# Reading a minibinder interface on a four helix bundle protein

The target is a four helix bundle protein from the FCB group, and the surface our binder covers is mostly helical. It mixes aromatic and aliphatic side chains with serines, threonines and charged residues.

Target sequence: MENSKKSFRENISERLLEFAARIIKVEGQLCKTYAGKHIYGQLFRAGTSSGANYEESVAAESKADFIHKTQLVLKEMRESNYWLRLIKKSKLLNEDHADLKFFLQESYEFIKIFSSSLVTAKRNRK

Starting binder, 64 residues: DEDEDDKIFSAKFQIMLFVLMFLRAAELADELLKFIDENYPNVKDFTIEKGKEVKKEFEEYYNQ

Here is the predicted structure of the unmutated complex.
């Protein structure tokens, strides 16, 4: 039950989609204050755009375009992670909140994997 | 053909992402891409089945 089957979601597209879907679900919990509404808007844009950029990357017409779109995925995920860390630090969500823990863990993993993969792929580009 | 090379590059990159995310092992990117280049030089499409296959073969190679 709590094996890797639940933590693994087939592919990157599905994991990014799940990430975005759970951002949508926490809107009511974050949009209770003026600051919360603003921060949620930023997280919503960045978190959903990350997955969209990945879908554009797999449809890219050239190697250079693919790399560029994948770099945008990384950029948006780093921004998402920033807003999530702000949510935690400002206590807009309880630090034990299940979705907040999921977002922080997942965004950190995406950042590490995409960063390492891009460095590796760019070295072998020549 | 340039289009084929781009498809191969994209497929290898997607496979690498899949395996690294599954293993939670960002530090293995260089070794994994080398493994993919050597054992799957002409792969053109990512599928979940191919990703799982590469993961299994890479684990066997890496944990020898």
């Amino acid at each position: 039950m709590e094996n890797s089957k639940k933590s693994f979601r087939e592919n990157i597209s599905e994991r990014l989609l799940e990430f975005a879907a759970r951002i949508i679900k926490v809107e009511g919990q974050l949009c209770k204050t003026y600051a919360g509404k603003h921060i949620y808007g930023q997280l919503f844009r960045a978190g959903t755009s990350s997955g969209a950029n990945y879908e554009e990357s797999v449809a890219a017409e050239s190697k250079a375009d693919f790399i560029h779109k994948t770099q945008l995925v990384l950029k948006e995920m780093r921004e998402s992670n920033y807003w999530l860390r702000l949510i935690k630090k400002s206590k807009l969500l309880n630090e034990d909140h299940a979705d907040l823990k999921f977002f922080l863990q997942e965004s950190y993993e995406f950042i590490k994997i995409f960063s390492s993969s891009l460095v590796t792929a760019k070295r072998n580009r020549k | 053909d340039e289009d084929e090379d781009d498809k191969i590059f994209s497929a290898k990159f997607q496979i690498m992402l899949f395996v690294l995310m599954f293993l939670r092992a960002a530090e293995l990117a260089d070794e994994l891409l080398k493994f993919i280049d050597e054992n799957y030089p002409n792969v053109k499409d990512f599928t979940i089945e191919k990703g799982k296959e590469v993961k299994k073969e890479f684990e066997e190679y890496y944990n020898q």

Every structure and binding outcome here is a computed prediction, not a measurement. Each candidate makes substitutions in the template, the best binder so far, and these carry forward only if the candidate improves on it.

## 1. F9->I + Q14->M

Problem: In the binder's first helix, F9 rests against target K63, F66, I67 and A121, while Q14 touches target V58. Is F9->I + Q14->M a favorable change?

Solution: No, it is predicted to be unfavorable, with no reliable bound position. Isoleucine may cover less surface than the ring, but either substitution could be responsible.

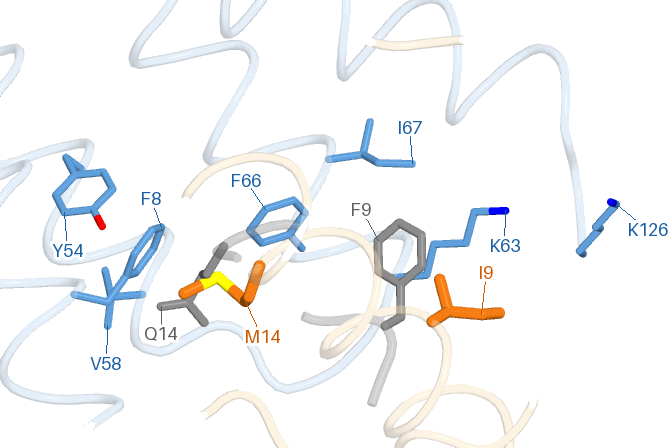
F9->I + Q14->M near target V58, F66 and I67, with old side chains gray, new ones orange and target residues blue. Each close-up shows one of several predicted models, with close polar atoms joined by dashes; the text goes by what most predictions agree on, which may be fewer bonds.

## 2. D30->P

Problem: Binder D30, in the second helix, hydrogen bonds to target T120 and forms a salt bridge with target R123. Should we expect D30->P to improve the binder?

Solution: No, expect a decline. The binder's placement becomes uncertain. Proline cannot make those polar contacts and can strain a helix, which this template may tolerate poorly.

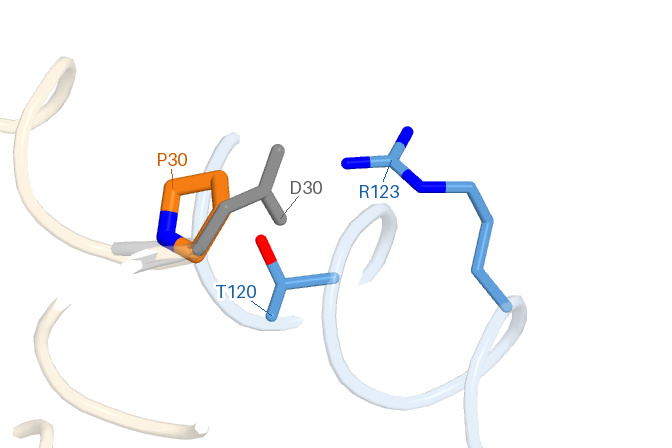
D30->P overlaid on the template's pose, beside target T120 and R123.

## 3. M16->S + M21->T

Problem: On the binder's first helix, M16 touches target S117, and M21 lies against target I12, R15, E109, F110 and I113. Does M16->S + M21->T strengthen predicted binding?

Solution: No, predicted binding weakens, and no convincing complex emerges. The shorter polar side chains probably give up packing, though their effects cannot be separated.

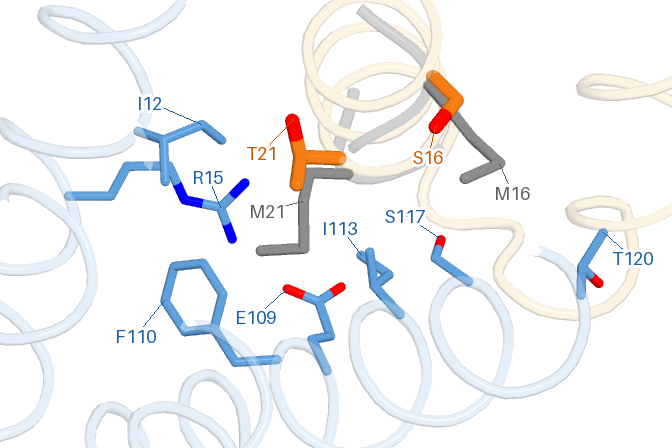
M16->S + M21->T with target I12, F110, I113 and S117.

## 4. A29->S

Problem: Binder A29, in the second helix, sits against target S116 and T120. What's the likely effect of A29->S?

Solution: Likely a loss in binding, with the docking left in doubt. This close approach between helices may suit a plain methyl group best.

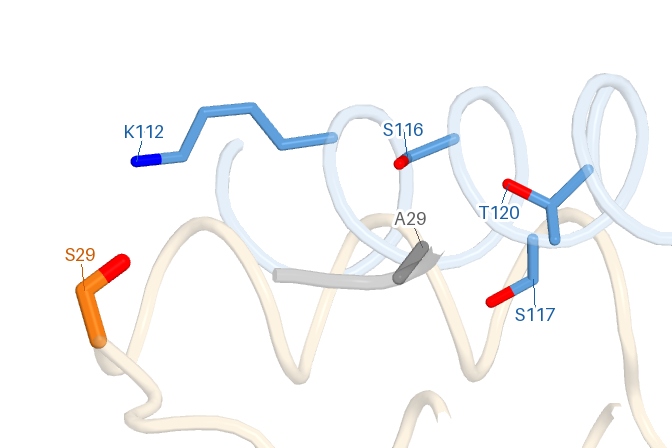
A29->S overlaid on the template's pose, near target S116 and T120.

## 5. F22->S

Problem: Binder F22, late in the first helix, only grazes target S4 and R15. If we make F22->S, do we lose predicted affinity?

Solution: No, the predicted gain is large, and this becomes the template. Binder S22 makes no consistent target contact here, so contacts do not explain the gain. Removing a bulky, underused hydrophobic ring may be what matters.

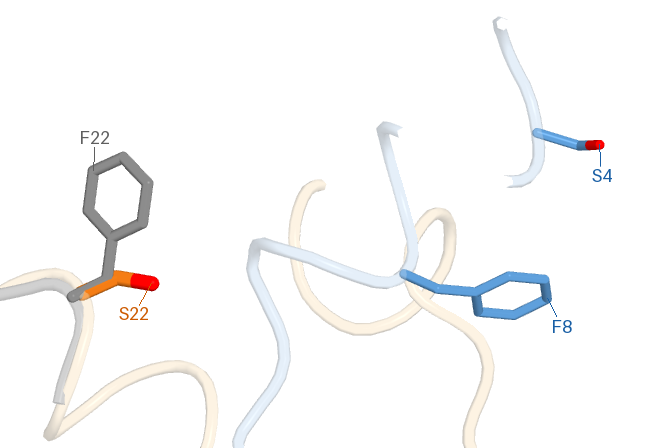
F22->S beside target S4 and F8.

## 6. S10->I

Problem: Binder S10, in the first helix, touches target F66. Does S10->I help or harm?

Solution: It helps greatly in the prediction and joins the template. Binder I10 still meets target F66, perhaps offering its ring a better-fitting surface. Meanwhile, binder Q14 loses target V58, and binder L17 loses target Y54.

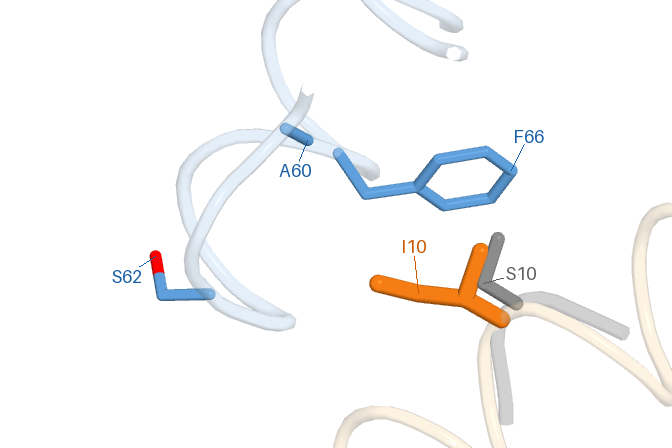
S10->I with target A60, S62 and F66.

## 7. L17->Q

Problem: Binder L17, in the first helix, nestles against target I12 and F114. Would L17->Q be favorable?

Solution: No, the prediction is unfavorable. Binder Q17 keeps target F114 and hydrogen bonds to target S117, but loses target I12. Contacts shift elsewhere too, with binder D6 losing its hydrogen bond to target K63. A polar amide probably suits this oily patch poorly.

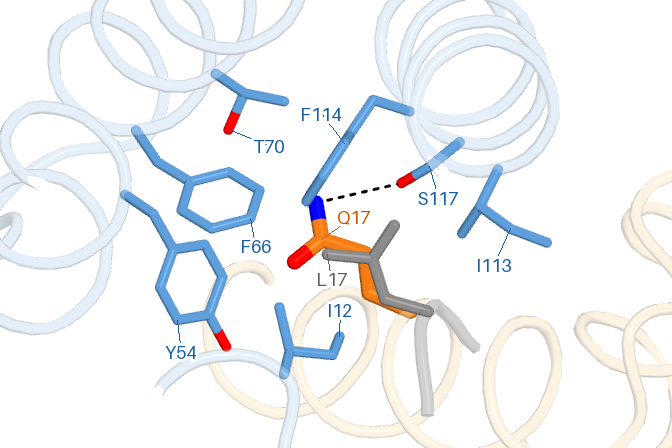
L17->Q among target I12, F114 and S117.

## 8. M21->E

Problem: Binder M21 spans target I12, R15, E109, F110 and I113. If we introduce M21->E, should we expect improvement?

Solution: No, expect a decline. Binder E21 gains a salt bridge to target R15 but loses target E109 and F110, while binder S22 and K55 lose contacts with target E10. The new charge pair apparently cannot repay those losses.

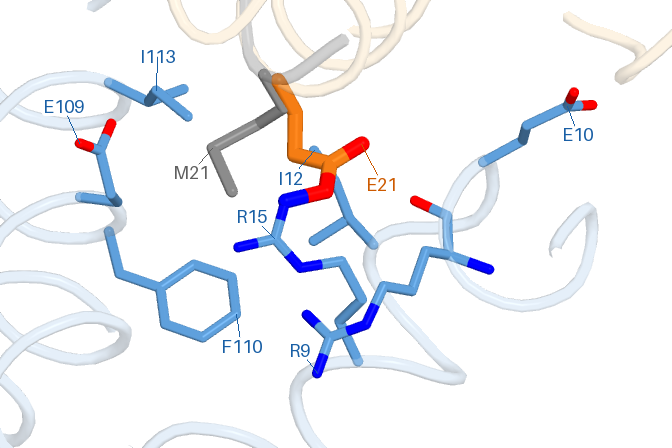
M21->E with target I12, R15, F110 and I113.

## 9. S22->G

Problem: In the current template, binder S22 touches and hydrogen bonds to target E10. Does S22->G strengthen modelled binding?

Solution: No, modelled binding stays about the same, and the template keeps serine. Glycine makes no lasting target contact, and the salt bridge from binder K55 to target E10 also goes. Those polar links seem to contribute little.

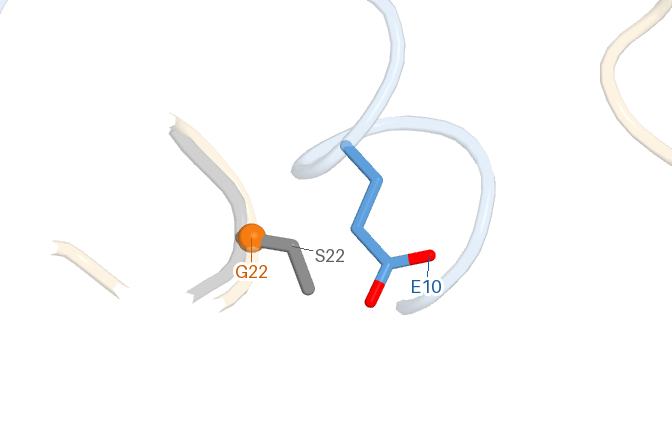
S22->G beside target E10.

## 10. D6->K + A29->H

Problem: Binder D6, early in the first helix, touches target S62 and K63 and hydrogen bonds to the latter's backbone. Binder A29 meets target S116 and T120. What is D6->K + A29->H likely to do?

Solution: A large loss in binding is likely. Binder K6 retains only target S62. Binder H29 gains a hydrogen bond to target T120, but binder A26 and D30 lose theirs to target S116 and T120. Charge reversal, crowding by histidine, or both could be the cause.

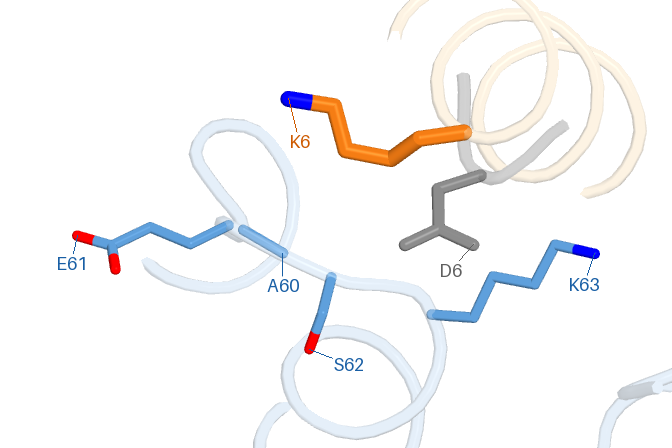
D6->K near target S62 and K63.

## 11. L17->F

Problem: Binder L17 contacts target I12 and F114. Does L17->F cost predicted affinity?

Solution: Yes, predicted affinity falls sharply. The ring keeps those partners and adds target Y54, T70 and S117, while binder A29 loses target T120. Extra bulk may disturb how the neighboring helix sits, so more contacts need not mean a better fit.

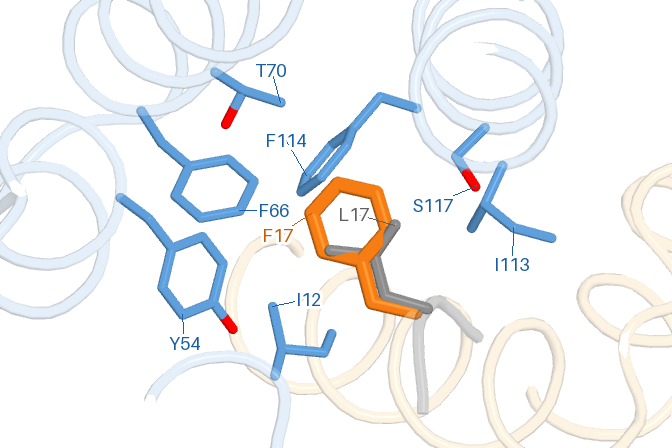
L17->F among target I12, Y54, T70 and F114.

## 12. I10->K + D30->P

Problem: Binder I10 leans on target F66, while binder D30 makes polar links to target T120 and R123. Does I10->K + D30->P help or harm?

Solution: It is predicted to help, and both substitutions enter the template. Binder K10 lies against target V58 and F66 and hydrogen bonds to the backbone of target V58 and A60. Binder P30 rests on target T120. Lysine's greasy stem and polar tip plausibly suit this site. Proline alone hurt an earlier template, but neither substitution is isolated in this one.

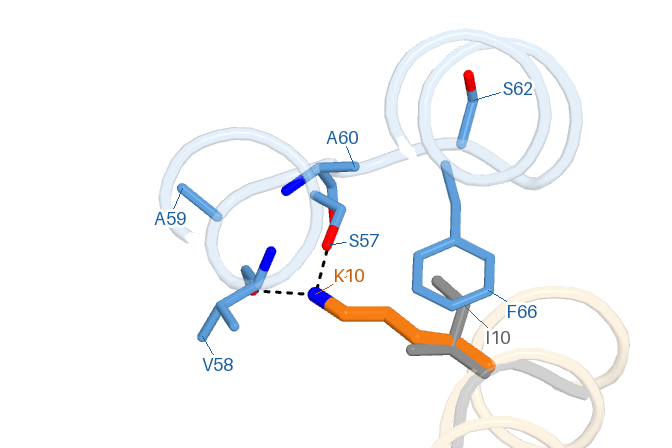
I10->K with target V58, A60 and F66.

## 13. F9->M + R24->D

Problem: Binder F9 covers target K63, F66, I67 and A121. Binder R24, in a loop, touches target E109 and sits near the like charges of target R9 and R15. Is F9->M + R24->D favorable?

Solution: No, it is predicted to be strongly unfavorable, with no dependable binding arrangement. Losing the ring may outweigh any relief of charge repulsion, although aspartate could also do harm near target E109.

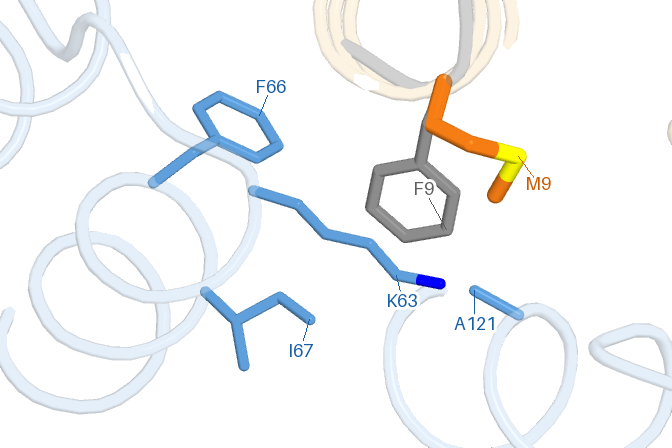
F9->M overlaid on the template's pose, with target K63, F66, I67 and A121.

## 14. F13->D

Problem: Binder F13, midway along the first helix, fits among target F66, T70, S117, L118 and A121. Should we expect F13->D to improve things?

Solution: No, expect a steep decline. The binder cannot be placed reliably. Aspartate probably leaves the ring's space unfilled while putting a charge in largely nonpolar surroundings.

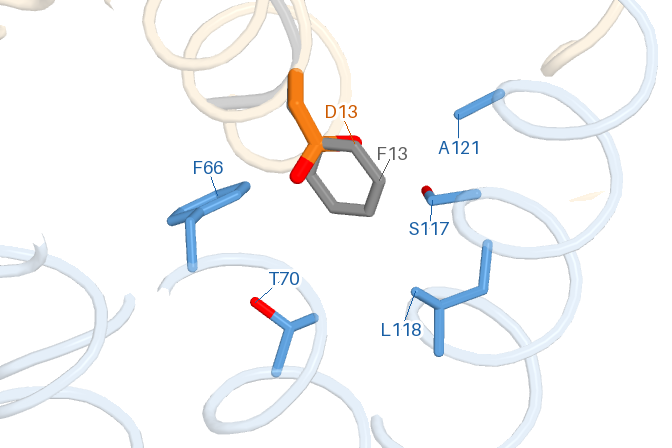
F13->D overlaid on the template's pose, among target F66, L118 and A121.

## 15. M16->T

Problem: Binder M16 lies across target S117. Does M16->T strengthen computed binding?

Solution: No, computed binding gets much weaker. Threonine hardly reaches target S117, and binder A29 and L33 lose target T120 and N124, respectively. Methionine's length may help seat the second helix as well as the first.

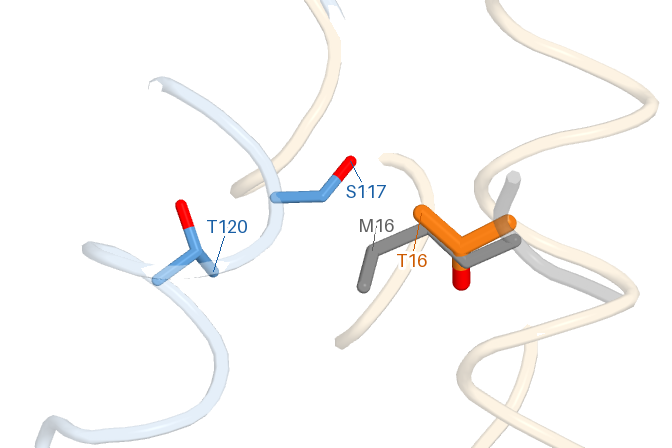
M16->T beside target S117 and T120.

## 16. L17->F

Problem: With K10 and P30 in the template, binder L17 still meets target I12 and F114. What's the likely effect of L17->F now?

Solution: Likely a loss in binding again. The ring adds target I113 and S117, while binder I48, in the third helix, loses target N11. This again suggests that the site favors leucine's size.

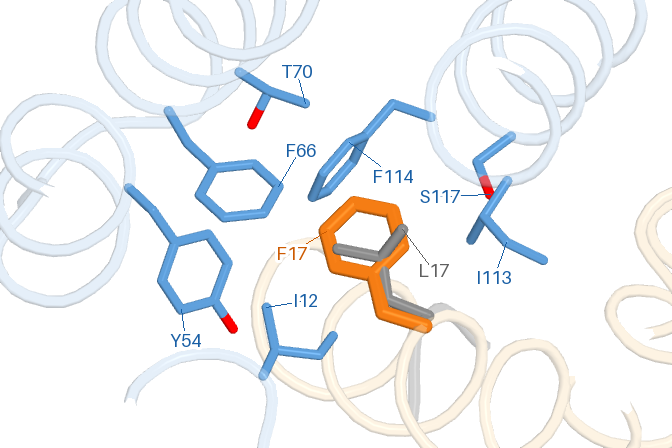
L17->F with target I12, I113, F114 and S117.

## 17. K10->L

Problem: Binder K10 touches target V58 and F66 and bonds to the target backbone at V58 and A60. If we make K10->L, do we lose predicted affinity?

Solution: Yes, predicted affinity drops a long way. Leucine retains only target F66 and has no side-chain hydrogen bond donor. That supports a role for lysine's reach and amino group in this template.

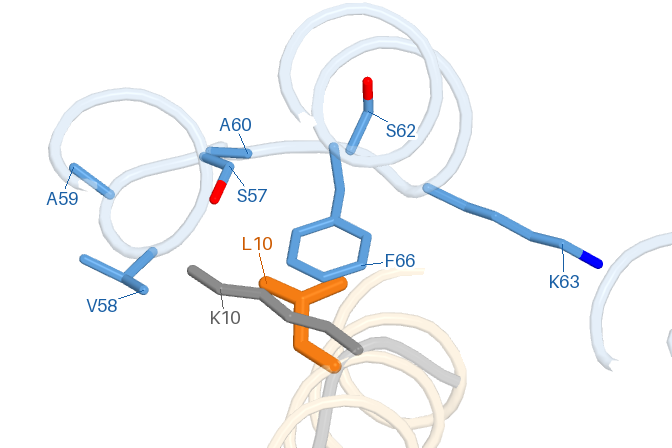
K10->L near target V58, A60 and F66.

## 18. F9->E + A29->Q

Problem: Binder F9 contacts target K63, F66, I67 and A121, and binder A29 faces target S116 and T120. Put plainly, does F9->E + A29->Q help or harm?

Solution: It harms predicted binding severely, leaving no trustworthy bound structure. A charge replacing the ring and extra bulk replacing alanine are both plausible causes.

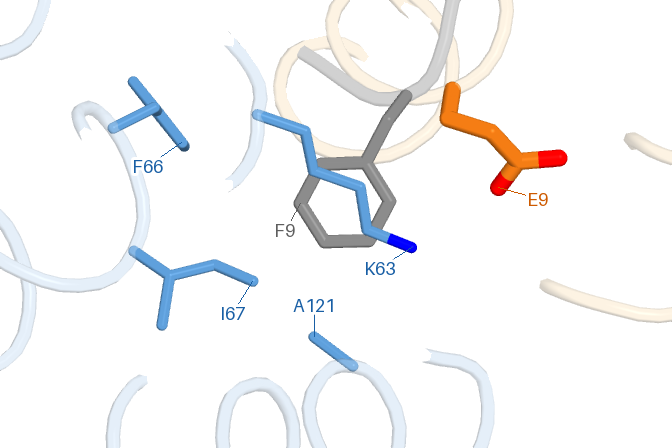
F9->E with target K63, F66, I67 and A121.

## 19. F13->Q

Problem: Binder F13 is surrounded by target F66, T70, S117, L118 and A121. Is F13->Q a favorable change?

Solution: No, the prediction is highly unfavorable, and the binder's position is unresolved. Since neutral glutamine fares badly too, the site probably needs the ring's hydrophobic bulk.

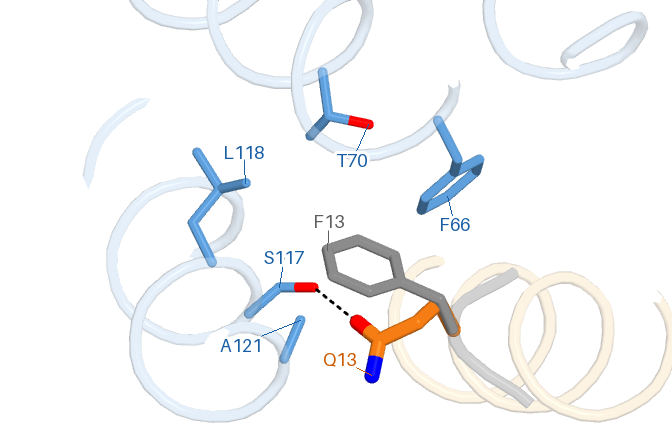
F13->Q overlaid on the template's pose, among target F66, T70 and L118.

## What this target wants

The best design overall is candidate 12, which carries S10->K + F22->S + D30->P relative to the start. It is predicted to bind far better than the starting design, with a confidently modelled interface.

Final binder sequence: DEDEDDKIFKAKFQIMLFVLMSLRAAELAPELLKFIDENYPNVKDFTIEKGKEVKKEFEEYYNQ

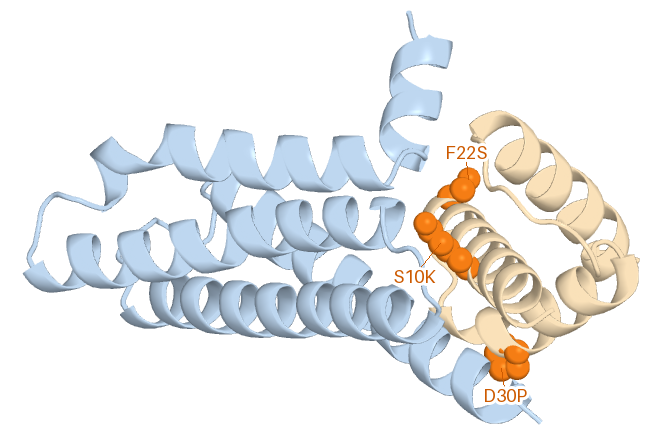
The final complex, with the target pale blue, the binder pale orange and the side chains that differ from the start as orange spheres.

The predictions favor a hydrophobic face on the binder's first helix. Aromatic F9 and F13 cover the patch around target F66 and A121, with the clearest evidence for binder F13, since F9 changes only alongside other residues. Binder position 17 prefers leucine against target I12 and F114. Long, flexible methionines suit binder position 16, over target S117, and position 21, against target F110 and I113.

Around that face, the predictions favor lysine at binder position 10, reaching the target backbone at V58 and A60, and a small residue at binder position 22, where serine and glycine do about equally well. Alanine is preferred at binder position 29. Keeping binder D6 is reasonable, though it is never tested alone, and binder P30 has support only in the company of K10 and S22.

The changes to avoid in the binder, by these predictions, are polar or charged replacements on the hydrophobic face, a shorter side chain at position 16, and phenylalanine at 17 or 22. An added hydrogen bond or salt bridge is not expected to help when it costs well-fitted packing.